Scientist: The target is a sensor histidine kinase from Actinomycetes, possibly a single domain: MILVLREDEEDGEDGSRPQPVLADLPRLVQESRDAGAEVELTDAVADPDALPAATARTAYRVVQEGLTNARKHAAGTRVRVALEGRPGDRLAIEIRNRLPAGPDAAPAIPGSGTGLVGLTERVRLVGGTLDHQAAGGEFRLRAWLPWPA

The starting minibinder, our first template, has 66 residues: MTKEEILEYLKEQEKVYLQKAKEHMEPIIKWYEQGIISKEALIRNLKATARMYKEDFEELKKEYLQ

The predicted pose of the binder on its target:
Amino acid sequence: MILVLREDEEDGEDGSRPQPVLADLPRLVQESRDAGAEVELTDAVADPDALPAATARTAYRVVQEGLTNARKHAAGTRVRVALEGRPGDRLAIEIRNRLPAGPDAAPAIPGSGTGLVGLTERVRLVGGTLDHQAAGGEFRLRAWLPWPA
Amino acid sequence: MTKEEILEYLKEQEKVYLQKAKEHMEPIIKWYEQGIISKEALIRNLKATARMYKEDFEELKKEYLQ
Repeated sequence: MILVLREDEEDGEDGSRPQPVLADLPRLVQESRDAGAEVELTDAVADPDALPAATARTAYRVVQEGLTNARKHAAGTRVRVALEGRPGDRLAIEIRNRLPAGPDAAPAIPGSGTGLVGLTERVRLVGGTLDHQAAGGEFRLRAWLPWPA
Repeated sequence: MTKEEILEYLKEQEKVYLQKAKEHMEPIIKWYEQGIISKEALIRNLKATARMYKEDFEELKKEYLQ
């Protein structure tokens, strides 16, 4: 009871909860690399601190899902992650990976389950759009998020 | 695949890529209508979207016609 260990009065932690922001992308990529993935990150985002927080969280989730899908469906291939954008324009995100050479005519596209459905809804909530395709032996996941000036 | 089958497949794929470009231009137009982006940004992003899907299709053609 007298859980003396409880610091109720000086619960002075700012109440700040961890949120994914674009500055966390290199760490996310490095964690994927530490788990054995070949990931190339190209980050050409101008003024990332100006990005609205909900949009930044959505962008983080897009990259996270792209990396997860590549691991599940194309382990051992290189994954390329690219971001670019600026205020008053858009934030563009692309994740690409080679598809394994399978004899299946099933273009059983990575992320055909509920992951991309939920992601599409997250992207739509911030006014963006999400596209994915598997063609030419490559899977591409792309998002465009609006970025107010 | 026969040569005829390849050409027919590519004709169908061209339609798919054109439709994708159109569908993803619509949200960008909405951003402009909502005042989120300028007219200059609208035009730039519509052109970039069209170019991207055209390039995707050209890349596909190279795999089958090279």

Where do they meet?

Colleague: Two binder helices lie across the target's strands and adjoining loops. There, target W144 offers an aromatic surface amid acidic D89 and D131 and basic R90, R140 and R142. The structures and binding effects, however plausible, are computed rather than measured.

Scientist: What about changing binder Y to G at position 53, D to E at 56 and E to D at 59?

Colleague: In the second helix, Y53 hydrogen-bonds to target D131, D56 engages target Q133, R140 and R142, and E59 pairs with R140. The mutant is predicted to bind worse. E56 keeps both salt bridges but loses the hydrogen bond, while G53 and D59 lack lasting contacts. Glycine may also loosen the helix.

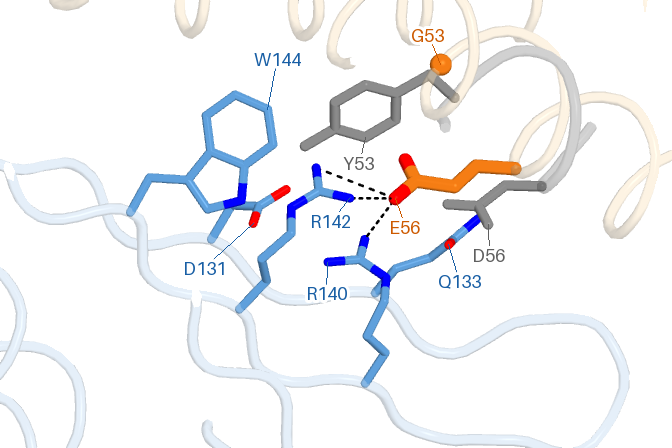
Binder D to E at 56 and Y to G at 53, with old side chains gray, new ones orange, and target D131, Q133, R140 and R142 blue. These views use one predicted model apiece and draw its polar contacts as dashes; the text follows the consensus of the predictions, so the two can differ.

Scientist: And T to W at position 49 with D to Y at 56?

Colleague: T49 grazes target R90, while D56 bridges target R140 and R142. The changes are expected to reduce affinity sharply, and no reliable pose emerges. Lost charge pairing or added bulk could be responsible.

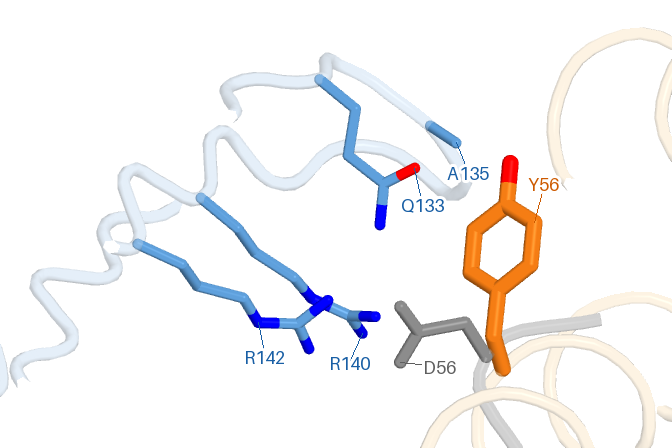
Binder D to Y at 56, overlaid on the template's pose beside target Q133, R140 and R142.

Scientist: Suppose we change A to E at position 41, N to R at 45 and E to D at 59?

Colleague: A41 brushes target G88 and D89, N45 hydrogen-bonds to target D89 and R90, and E59 reaches target R140. This is a large predicted loss, with the binder's placement uncertain. Possibly E41 repels target D89 and R45 repels target R90.

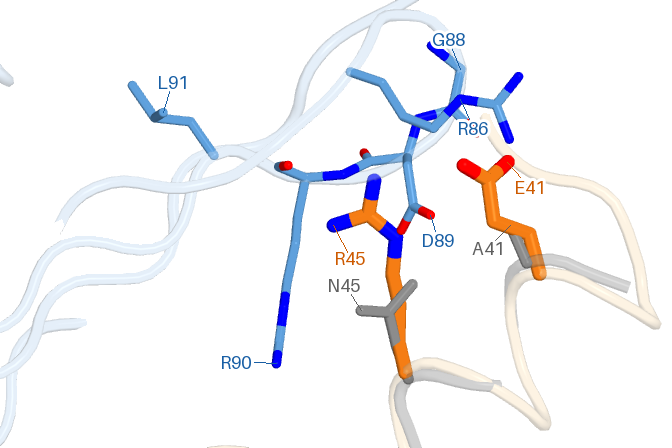
Binder N to R at 45 and A to E at 41, overlaid on the template's pose near target G88, D89 and R90.

Scientist: How about R to N at position 44 and N to V at 45?

Colleague: R44 forms a salt bridge with target D89, beside N45's hydrogen bonds. The pair is predicted to destabilize the complex greatly. There is no dependable pose, but asparagine lacks the charge and valine's side chain cannot hydrogen-bond, which may leave D89 poorly partnered.

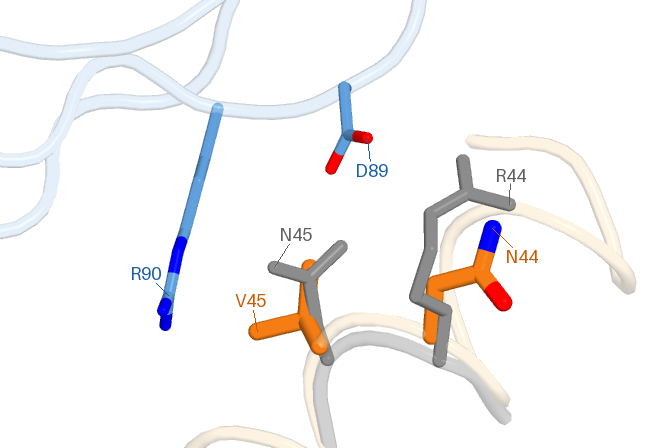
Binder N to V at 45 and R to N at 44, superimposed on the template's pose with target D89 and R90.

Scientist: What follows from W to Q at position 31 and D to N at 56?

Colleague: W31, in the first helix, rests against target R90, W144, L145 and P146 and hydrogen-bonds to the target's G127 backbone. D56 holds the target's arginine pair. Predicted binding is far worse, with no clear arrangement. Losing either the broad ring or the negative charge could explain it.

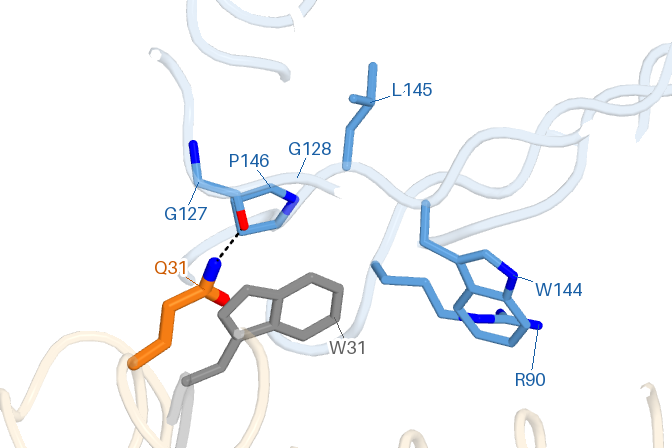
Binder W to Q at 31, among target R90, G127, W144, L145 and P146.

Scientist: And Y to N at position 53 with E to Q at 63?

Colleague: Y53 bonds to target D131, and E63 lies against target G136. These changes are predicted to weaken binding severely, and the geometry is unresolved. Removing tyrosine's ring seems the more drastic change, though neither is tested alone.

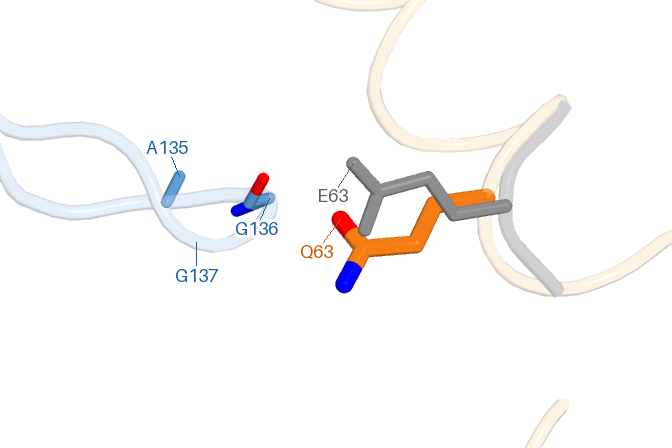
Binder E to Q at 63, placed on the template's pose near target A135, G136 and G137.

Scientist: What about I to V at position 36 and Y to Q at 53?

Colleague: I36, in the binder's loop, touches target P148, and Y53 meets target D131. The result is a predicted loss. V36 retains its contact, but Q53 has no stable partner, and hydrogen bonds from binder H24 and D56 to target T129 and Q133 disappear. Tyrosine's bulk may help support its neighbours.

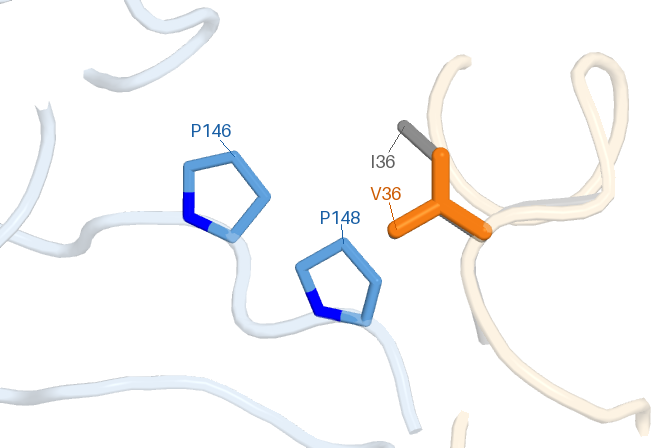
Binder I to V at 36, beside target P146 and P148.

Scientist: Consider H to N at position 24, R to K at 44 and M to S at 52.

Colleague: H24 contacts target T129, D131 and W144, R44 pairs with target D89, and M52 covers target R142 and W144. Expected affinity falls steeply. K44 preserves the salt bridge and S52 hydrogen-bonds to target R142, but N24 only skims its partners. The smaller residues probably sacrifice too much packing.

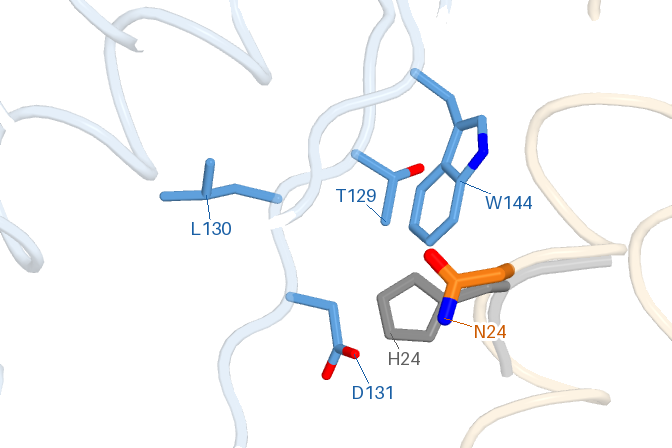
Binder H to N at 24, with target T129, D131 and W144.

Scientist: And S to D at position 38, R to Y at 44 and M to D at 52?

Colleague: Loop residue S38 grazes target G88, R44 pairs with target D89, and M52 lies over target R142 and W144. The mutant is predicted to bind much worse, without a trustworthy pose. Plausibly it suffers from losing a salt bridge and putting charge against an aromatic surface.

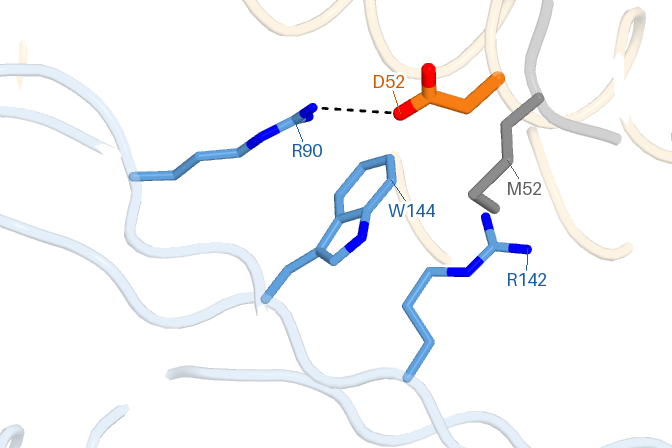
Binder M to D at 52, near target R90, R142 and W144.

Scientist: What about K to Q at position 30 and A to V at 41?

Colleague: K30 has no lasting target contact, and A41 only brushes target G88 and D89. Together the changes are predicted to strengthen binding, so both enter the template. V41 nestles against target D89, binder Y17 gains a hydrogen bond to target Q133, and Q30 stays unengaged. Valine may fill a small gap, though its contribution isn't isolated.

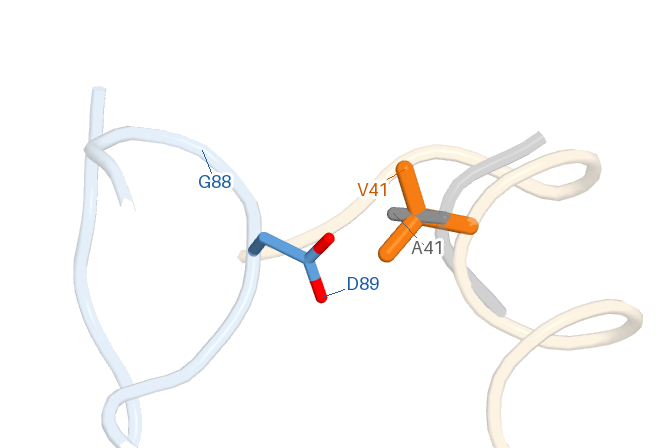
Binder A to V at 41, beside target G88 and D89.

Scientist: From that template, how about P to R at position 27, W to Y at 31 and M to Q at 52?

Colleague: P27 sits against target T129, while W31 and M52 share target W144. This gives a large predicted loss and no convincing placement. A smaller ring and more polar side chains may erode the nonpolar contact.

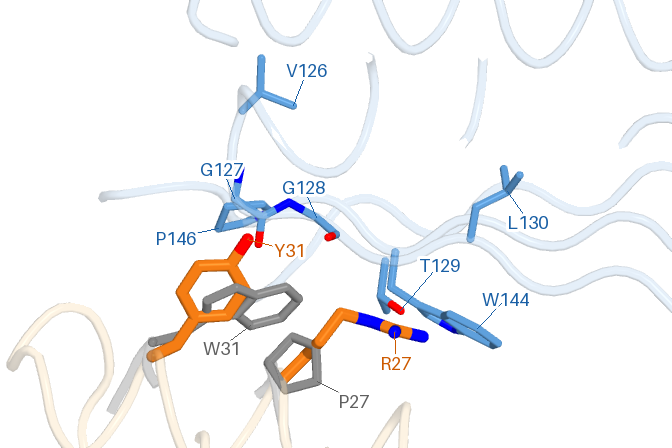
Binder W to Y at 31 and P to R at 27, overlaid on the template's pose near target G127, T129, W144 and P146.

Scientist: And Q to E at position 13, P to V at 27 and N to Q at 45?

Colleague: Q13 has no regular partner, P27 touches target T129, and N45 bonds to target D89 and R90. This mutant is expected to enhance affinity and becomes the template. E13 stays unengaged, V27 skims target G127 through T129, and Q45 bonds only to D89. Binder E63 gains a hydrogen bond to the target's G136 backbone, while H24 and Y53 lose theirs to target T129 and D131. These contacts don't clearly explain the gain; perhaps replacing proline steadies the first helix.

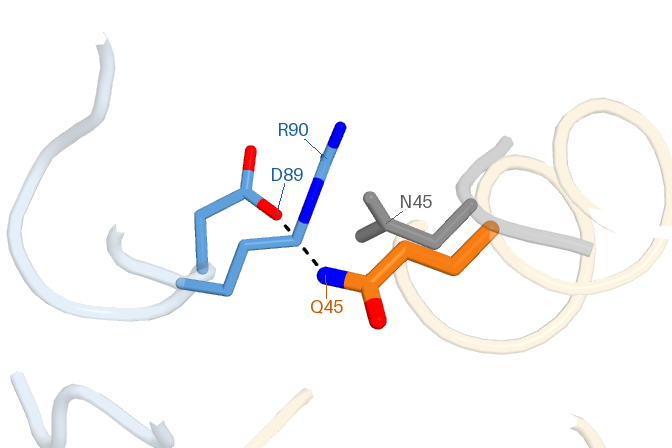
Binder N to Q at 45, with target D89 and R90.

Scientist: What happens with Y to N at position 53 and E to Y at 59?

Colleague: Y53 now only grazes target D131, R142 and W144, while E59 pairs with target R140 near acidic E138. The changes are predicted to destabilize the complex substantially. Neither replacement holds a contact, and binder M52 slips off target R142. Both the lost salt bridge and tyrosine's indirect support may matter.

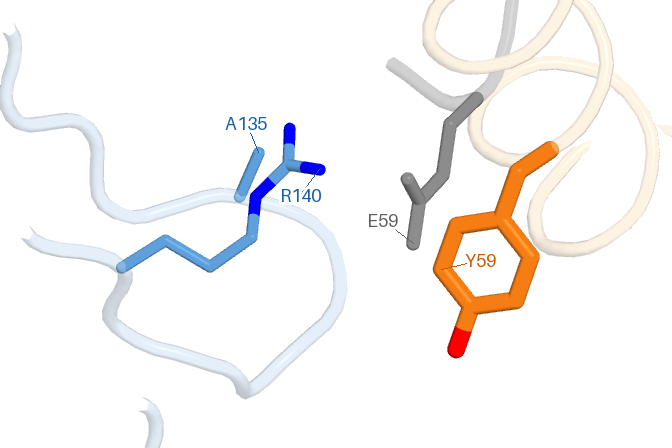
Binder E to Y at 59, near target A135 and R140.

Scientist: Suppose Q to E at position 45, M to F at 52 and E to A at 63?

Colleague: Q45 bonds to target D89, M52 covers target R142 and W144, and E63 bonds to target G136. Predicted binding is much weaker. F52 keeps both partners, but A63 loses the hydrogen bond. E45 pairs with target R90 yet sits near D89, and binder R44 approaches R90, so repulsion may contribute.

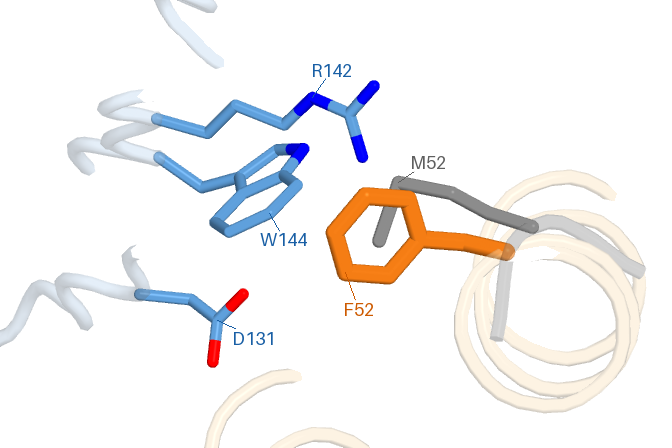
Binder M to F at 52, with target D131, R142 and W144.

Scientist: How about Y to T at position 17, I to Y at 36 and Q to R at 45?

Colleague: Y17 engages target Q133, I36 leans on target P146 and P148, and Q45 bonds to target D89. The changes are expected to reduce affinity greatly. The binder shifts, none of the replacements keeps a contact, and E59 loses target R140. The larger residues at 36 and 45 may not fit the earlier pose.

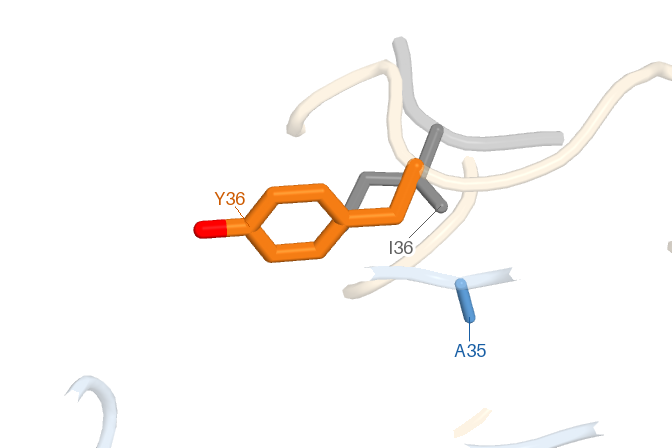
Binder I to Y at 36 near target A35, with the old binder overlaid on the new pose.

Scientist: And Y to L at position 9, M to Y at 52 and Y to M at 64?

Colleague: Only M52 consistently touches the target, at R142 and W144. The mutant is predicted to bind far worse. Y52 keeps that packing and adds a hydrogen bond to target D131, so contacts don't explain the loss. The replaced tyrosines might support the binder's fold.

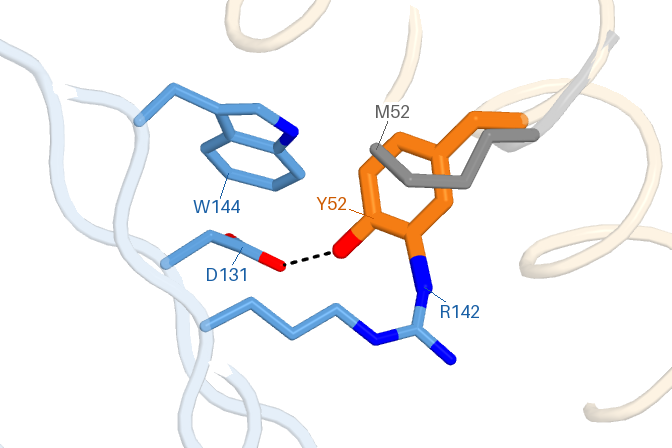
Binder M to Y at 52, beside target D131, R142 and W144.

Scientist: Which design comes out best?

Colleague: The template carrying E13, V27, Q30, V41 and Q45, predicted to bind far better than the start: MTKEEILEYLKEEEKVYLQKAKEHMEVIIQWYEQGIISKEVLIRQLKATARMYKEDFEELKKEYLQ

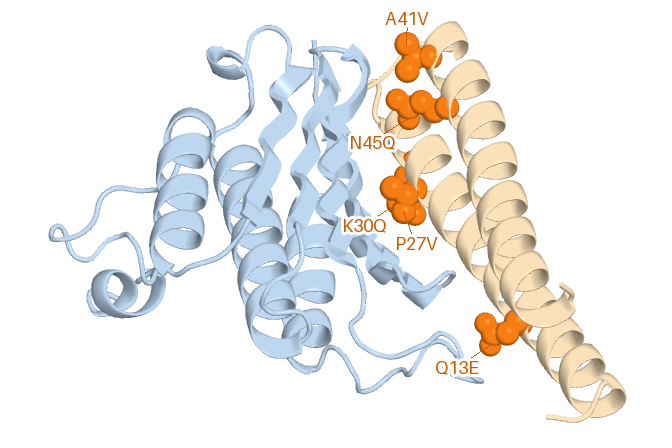
The final complex, with the target pale blue, the binder pale orange and side chains differing from the start as orange spheres.

Scientist: So what does this target want?

Colleague: The predictions favor binder H24, W31 and flexible M52 around target W144, with Y53 retained alongside and aliphatic I36 against target P146 and P148. Around that core they favor complementary charges: binder K20 for target D131, positive R44 for target D89, and acidic D56 and E59 for the target's R140 and R142 patch. Compact V41 and neutral, polar Q45 suit target D89, while binder Y17 and E63 hydrogen-bond to target Q133 and G136.

They disfavor charge at binder position 45, smaller side chains at 24, 31 or 53, replacing M52, and removing the acids at 56 and 59. Since every mutant combines changes, each positional preference remains an inference.